# Reading an antibody interface on an ANR family regulator

A histidine sits on a helix amid arginines and glutamates in our target, an ANR family transcriptional regulator from Cedecea neteri. The binder is an antibody Fv, numbered sequentially along VH and VL.

Target: MAKIVEHAARNNFGQYAVGAGRAEREGQWLKAALLWRNAHASARDGACREWAEIRIAFCEKAKSRGWRGSHECQGV

Starting design: VH: QVQLQQPGAELVKPGASVKLSCKASGYTFTSHYMHWVKQRPGRGLEWIGRINPKSGNTKYNEKFKSKATLTVDKPSSTAYMQLSSLTSEDSAVYYCAREDSDVPYSMAYWGQGTTVTVSS VL: QAVVTQESALTTSPGETVTLTCRSSTGDVEDLSERNWVQEKPDHLFTGLIGGNNNRVPGVPARFSGSLIGNKAALTITGAQTEDEAIYFCALLIGLVWVFGGGTKLTVL

A model of the two together, with the target as the first chain:
């Protein structure tokens, strides 16, 4: 019997992942990491789980290095 | 019926390595994460790490990163944990545990454990 | 360094409701925080009861339930039975590492 993929679980993961991606683009690394942790908790398959783990590590590294968001403007 | 078969005991010398096995049956081996857990008397449980048998992707507790190596052999449906540079601190019972298919992240089904004794 | 704390021992009676708790030294347990409850019976017999976000493992008796009480994870046994006498471990996922509590010895008298 083939395994049935749950659409509702993907939707929950997708919602958190979209929000996390937006936070990453804005350089809000702590917010992005927290949203990726929610995505991680919502993952129903290994690919989604492992991707969230990669993004959490990335956001935590970016926060520790003080990286800025792509849309952030610098004053003179 | 999910079964995780582990050898009962391993006696090893300090400084050696040991490779512990966990033979799975009753399910599709590559579809479920396998966890490894250490138990010492009076010290409770310590999570060592987990492996995705499909991809070989691993995650380790940092405490065990230089001690333990998790692998799988897909044809035999067997998960392995190698422990290196053994000391008396490695004497413990080691369990494999599989996640439930309907409850992600659950350490639902456990082997009976392998007792590792490190003695000179 | 994260520490997960559980009651060391609790005593209950058959038919009573008992609640075991589990907290992290580094923060509150949140609704989506991944957690595990496992039961150890004599001779290293481990059984998973609850996983993920309070989801009962199939085949586990309905008297076992997981919840969030304040800032703690909780395992409730509604109508305890003598066979529930065991050690109960909680684990919380902290920094993508599972951290076990010290276990609660439940005595059913």
């Amino acid at each position: 019997m083939a395994k049935i993929v749950e659409h509702a679980a993907r939707n929950n993961f997708g919602q958190y992942a979209v929000g996390a991606g937006r936070a990453e683009r804005e350089g809000q690394w702590l917010k992005a990491a927290l949203l990726w942790r929610n995505a991680h908790a919502s993952a129903r398959d290994g690919a989604c789980r492992e991707w969230a783990e990669i993004r959490i590590a990335f956001c935590e590294k970016a926060k520790s290095r003080g990286w800025r968001g792509s849309h952030e403007c610098q004053g003179v | 019926q999910v079964q995780l078969q582990q050898p009962g005991a391993e006696l090893v010398k300090p400084g050696a390595s040991v490779k512990l096995s966990c033979k799975a049956s009753g399910y599709t081996f590559t579809s479920h994460y396998m966890h490894w857990v250490k138990q010492r008397p009076g010290r409770g449980l310590e999570w060592i790490g987990r492996i995705n048998p499909k991809s070989g992707n691993t995650k380790y507790n940092e405490k065990f990163k230089s001690k333990a190596t998790l692998t799988v052999d897909k044809p035999s449906s067997t998960a392995y944990m190698q422990l290196s540079s053994l000391t008396s601190e490695d004497s413990a019972v080691y369990y494999c545990a599989r996640e439930d298919s309907d409850v992600p992240y659950s350490m639902a089904y456990w082997g009976q454990g392998t007792t590792v004794t490190v003695s000179s | 360094q994260a520490v997960v704390t559980q009651e060391s021992a609790l005593t209950t009676s058959p038919g009573e409701t008992v609640t075991l708790t589990c907290r992290s030294s580094t923060g509150d347990v949140e609704d989506l925080s991944e957690r595990n409850w496992v039961q150890e019976k004599p001779d290293h017999l481990f059984t998973g009861l609850i996983g993920g976000n309070n989801n009962r493992v199939p085949g586990v008796p309905a008297r076992f339930s997981g919840s969030l009480i304040g800032n703690k994870a909780a395992l409730t046994i509604t109508g305890a039975q003598t066979e529930d006498e065991a050690i109960y471990f909680c684990a919380l996922l902290i920094g993508l590492v599972w951290v076990f509590g010290g276990g609660t010895k439940l005595t059913v008298l």

Every structure and binding change here comes from computer prediction, without experimental measurement. Each candidate adds mutations to the reference, the best design so far.

## Around the target's Glu50 and Glu53

The first candidate, carrying VH Y33F and VL L32S, underperforms the reference in predicted binding. VH Phe33 still rests against target Gly46 and Arg49 but lacks the hydroxyl that bonded to Glu50. VL Ser32 gives up leucine's contact with target Tyr16. New hydrogen bonds, from VL Ser32 to Asn38 and VH Ser55 to Glu50, apparently do not compensate.

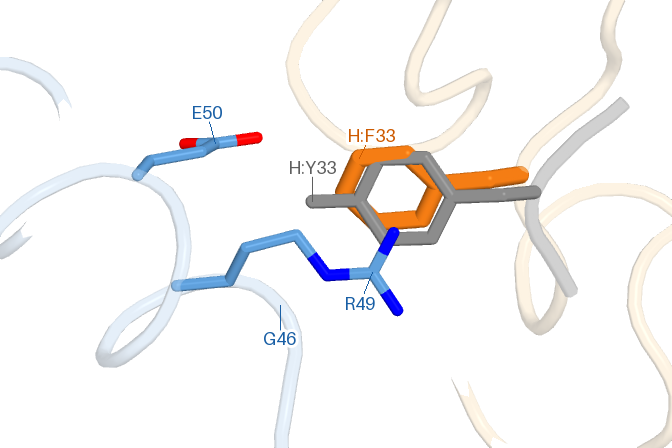
VH Y33F beside target Gly46, Arg49 and Glu50, with the old side chain gray, the new one orange and the target blue. Only one of the repeated predictions is pictured each time, with dashes for its possible hydrogen bonds; the discussion ignores those that don't recur across predictions.

VH R50E with VL L96K brings a large predicted loss, with no reliable pose to inspect. VH Arg50 forms a salt bridge with target Glu53, which glutamate would probably repel. Lysine, meanwhile, puts a charge where VL Leu96 lies against target His40, Glu53 and Ile56.

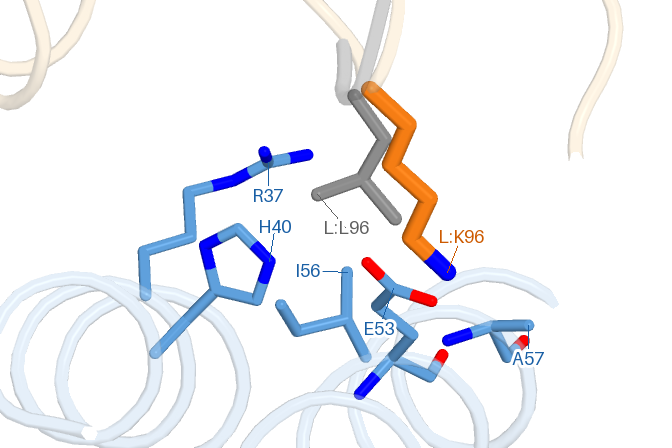
VL L96K, overlaid on the reference pose, near target His40, Glu53 and Ile56.

For VH R50K and S55F, the prediction is far worse, again without a dependable complex. Lysine keeps the charge but may miss arginine's reach and bonding geometry at target Glu53. Alternatively, phenylalanine may crowd Glu50, which VH Ser55 only grazes.

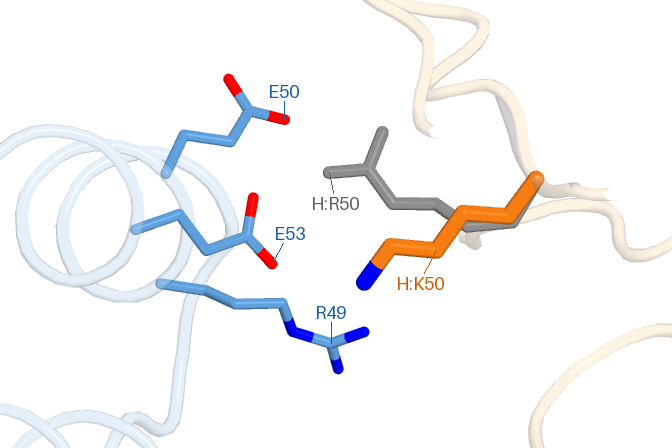
VH R50K, overlaid on the reference pose, near target Glu50 and Glu53.

VH Y33K with VL L93M and L96Y sharply weakens predicted binding, leaving the pose uncertain. VH loses its ring against target Gly46 and Arg49, and VL Leu96 gives way to something bulkier. VL Leu93 has little contact with target His40 to lose, though its share cannot be isolated.

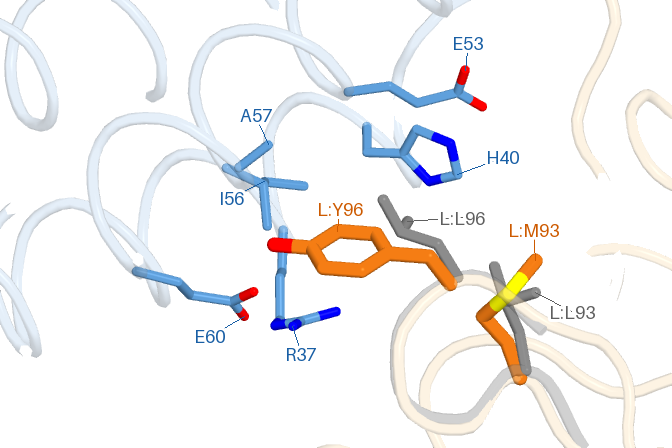
VL L96Y and L93M, overlaid on the reference pose, near target His40 and Ile56.

A candidate with VH R50K, N52E and N57H falls far below the reference, with no convincing predicted pose. The mutations alter the salt bridge to target Glu53, VH Asn52's hydrogen bond to Glu50 and VH Asn57's packing on Glu50. Placing a carboxylate beside that glutamate is one plausible cost.

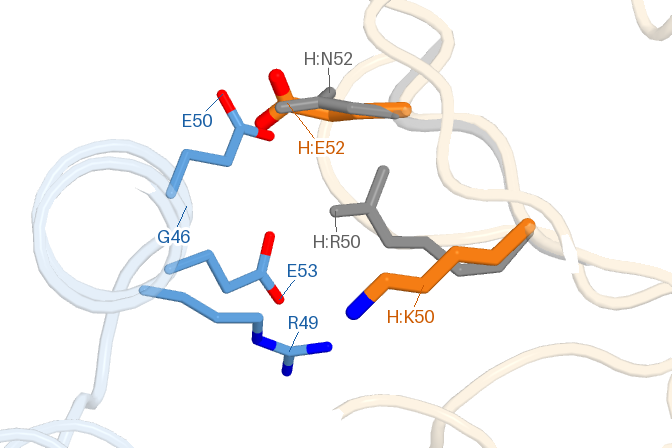
VH N52E and R50K, overlaid on the reference pose, near target Glu50 and Glu53.

## The His40 helix and its surroundings

The predicted consequence of VL E34K and N53K is a steep loss, and the pose is unresolved. VL Glu34 hydrogen-bonds to target His40 and the Ala41 backbone, while VL Asn53 only brushes Ala41. Lysine cannot accept hydrogen bonds, and extra positive charge may sit poorly near the target's arginines.

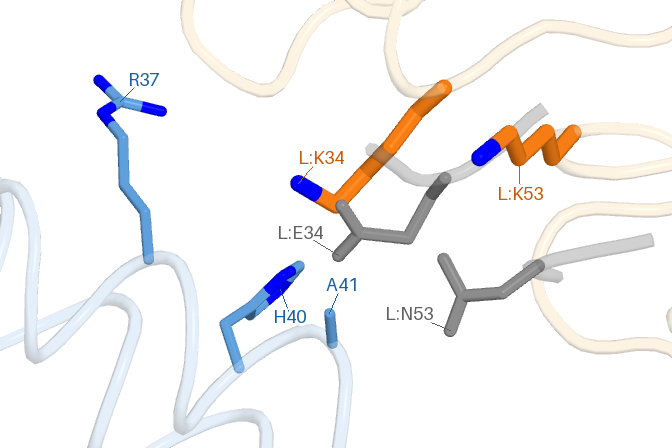
VL E34K and N53K near target Arg37, His40 and Ala41.

For VH S55N with VL L32S and E34Y, the computed verdict is much worse, without a trustworthy pose. The VH mutation is peripheral, but VL loses both Leu32, which lies against target Tyr16 and Asn38, and the Glu34 carboxylate. Tyrosine may be too bulky to reproduce the bonds at His40 and Ala41.

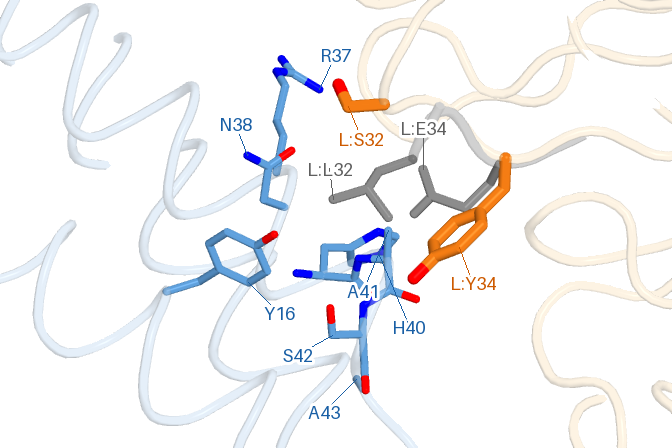
VL E34Y and L32S, overlaid on the reference pose, near target Tyr16, Asn38 and His40.

VH N52S with VL G95N and L96S greatly weakens modelled binding, and no firm pose emerges. Serine may be too short to reach target Glu50 from VH or cover Ile56 from VL. Replacing VL Gly95, near target Arg37, could also strain its loop.

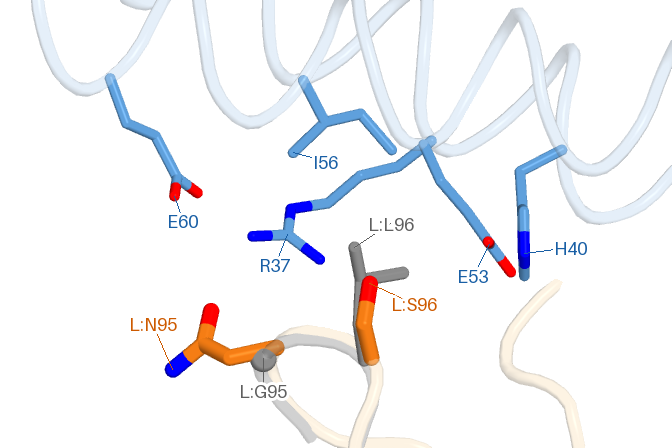
VL L96S and G95N, overlaid on the reference pose, near target Arg37 and Ile56.

Carrying VH Y33W and E99Q with VL N53F, the next candidate badly trails the reference in prediction and has no reliable pose. Glutamine removes the charge behind VH Glu99's salt bridge to target Arg49, a reasonable suspect. The larger rings, near target Gly46 and Ala41, cannot be judged separately here.

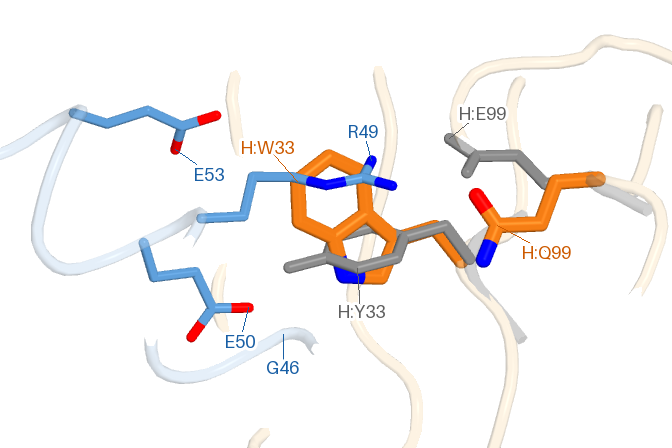
VH Y33W and E99Q, overlaid on the reference pose, near target Gly46 and Arg49.

VH Y33Q with VL L32F and L96S yields a large predicted loss and no settled complex. Smaller polar side chains replace VH Tyr33 and VL Leu96, probably reducing coverage of target Gly46 and Ile56. VL Phe32's fit against target Tyr16 remains unknown.

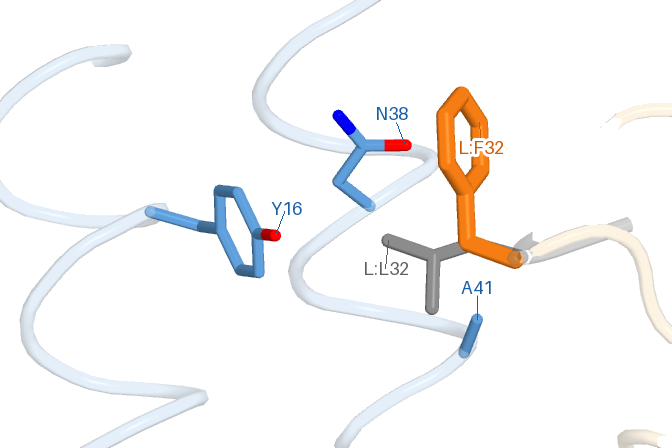
VL L32F, overlaid on the reference pose, near target Tyr16 and Asn38.

## Arg49 and the neighbouring loop

For VH Y105N with VL E30A and N53S, the prediction is better, making this the reference. VH Tyr105 lay across target His40, Ala41 and Arg49. Asparagine covers less, but keeps the hydrogen bond to the His40 backbone and adds one to Arg49. Both new VL side chains make only glancing contact.

The pose also shifts. VH Ser101 now makes a backbone hydrogen bond to target Arg44, VH Asp102 forms a salt bridge with that arginine, and VH Arg50 pairs with Glu50. VL Leu32 leaves target Asn38, and VL Leu96 leaves His40. The new polar contacts plausibly outweigh the lost packing, though no single mutation can take credit.

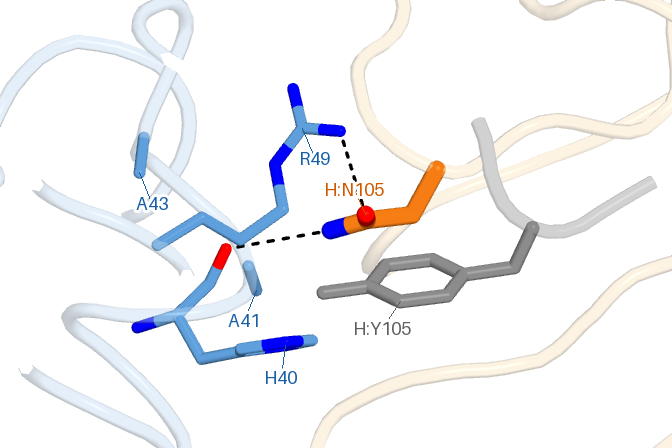
VH Y105N near target His40, Ala41 and Arg49.

VH Y33W with VL D31Y strengthens predicted binding, and both are carried forward. VH Trp33 gives up tyrosine's hydrogen bonds to target Gly46 and Glu50 but extends its packing to Glu53. VL Tyr31 reaches target Leu30, where aspartate only skimmed Leu34 and Arg37. Nearby, VH Ser55 bonds to Glu50 as VH Arg50 releases it, and VL Leu32 gains a backbone bond to Arg37.

Broader packing may explain the gain. Y33W appeared earlier with different partners and an older reference, so that loss did not rule out tryptophan.

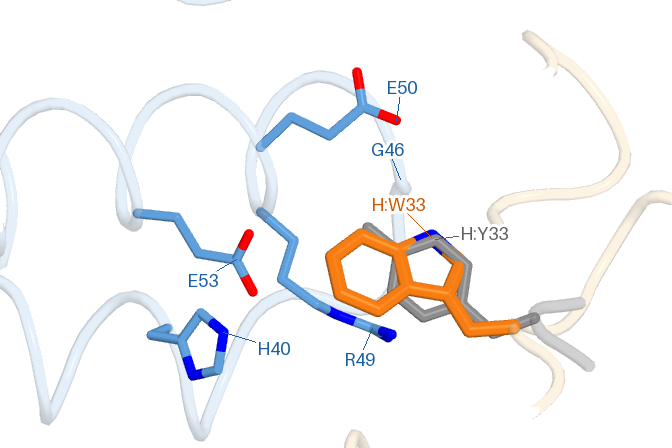
VH Y33W near target Gly46, Arg49, Glu50 and Glu53.

## CDR-H2, CDR-L3 and the rim

The candidate with VH N52G and VL Y31K and L96Y falls far short of the reference, without a credible predicted pose. Glycine removes the side chain bonded to target Glu50, lysine replaces the ring on Leu30, and tyrosine may overfill the space beside Ile56.

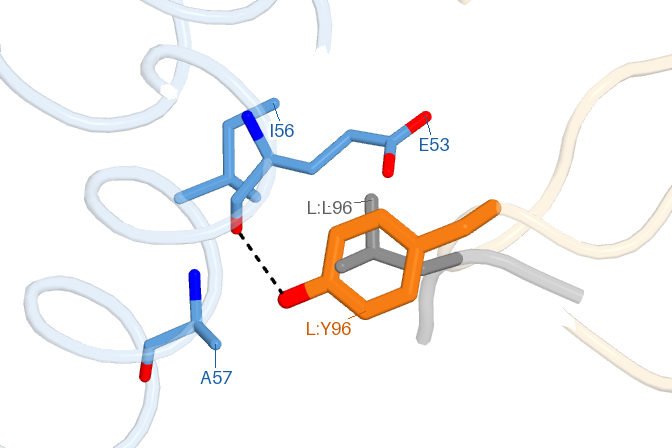
VL L96Y near target Glu53, Ile56 and Ala57.

VH N57D, S101A and P104F produce a large predicted loss. VH Phe104 spreads from proline's contact at target Ala43 onto Ser42 and Arg44, and VH Ala101 makes a backbone bond to Arg44. However, VH Asp57 puts negative charge near Glu50 and Glu53, and VL loses contacts with Leu30 and Arg37. Repulsion and that lost grip probably outweigh the added packing.

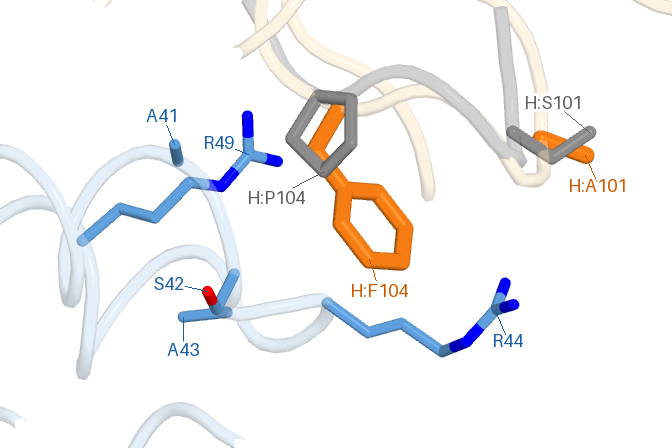
VH P104F and S101A near target Ser42, Ala43 and Arg44.

For VH N52D with VL G95R, the computed verdict is worse. Aspartate turns a hydrogen bond with target Glu50 into a meeting of like charges, a likely penalty even though VH Arg50 and Asn57 now bond to that glutamate. VL Arg95 finds no firm partner, and neighbouring VL contacts with target Arg37 disappear.

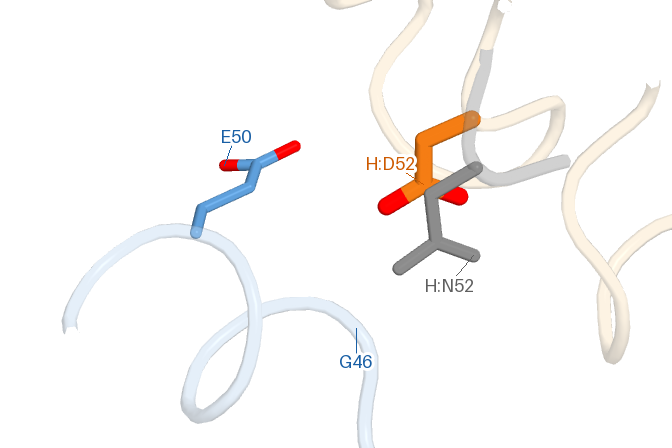
VH N52D near target Gly46 and Glu50.

VL Y31L, L93F and V97T strengthen predicted binding and become the reference. VL Phe93 keeps its backbone bond to target Arg37 and adds packing against His40, while VL Gly95 gains a backbone bond to Arg37. VL Leu31 gives up the contact with target Leu30, and VL Thr97 makes no lasting contact. The ring against histidine is an attractive explanation, but is not tested alone.

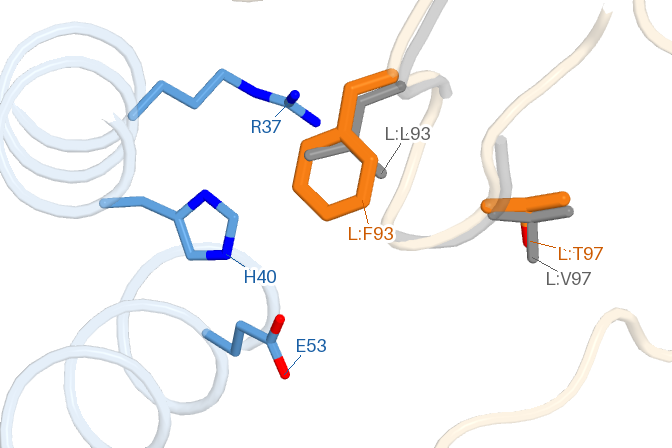
VL L93F and V97T near target Arg37, His40 and Glu53.

## What the target wants

The best design carries VH Y33W and Y105N with VL E30A, D31L, N53S, L93F and V97T. Its modelled interface is confident, and its predicted binding far exceeds that of the start.

Final design: VH: QVQLQQPGAELVKPGASVKLSCKASGYTFTSHWMHWVKQRPGRGLEWIGRINPKSGNTKYNEKFKSKATLTVDKPSSTAYMQLSSLTSEDSAVYYCAREDSDVPNSMAYWGQGTTVTVSS VL: QAVVTQESALTTSPGETVTLTCRSSTGDVALLSERNWVQEKPDHLFTGLIGGSNNRVPGVPARFSGSLIGNKAALTITGAQTEDEAIYFCALFIGLTWVFGGGTKLTVL

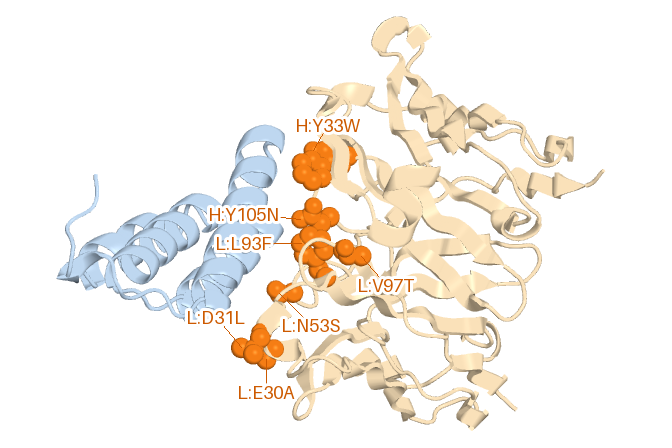
The whole final complex, with the target pale blue, the binder pale orange and mutated side chains as orange spheres.

The predictions favor opposite charges across the VH interface: Arg50 facing target Glu53, Glu99 facing Arg49, and Asp102 facing Arg44. Target Glu50 suits the neutral polar side chains of VH Asn52, Ser55 and Asn57, with the broad ring of VH Trp33 alongside.

Target His40 is best served by hydrogen bonds from VH Asn105 and VL Glu34 and packing from VL Phe93. VL Leu96 supplies a medium hydrophobic side chain against Ile56, while the CDR-L3 backbone holds Arg37.

The predictions argue against acids near target Glu50 and Glu53, and against replacing VH Arg50, VH Asn52, VL Glu34 or VL Leu96. Because the mutations always come in groups, these preferences remain inferences about individual positions.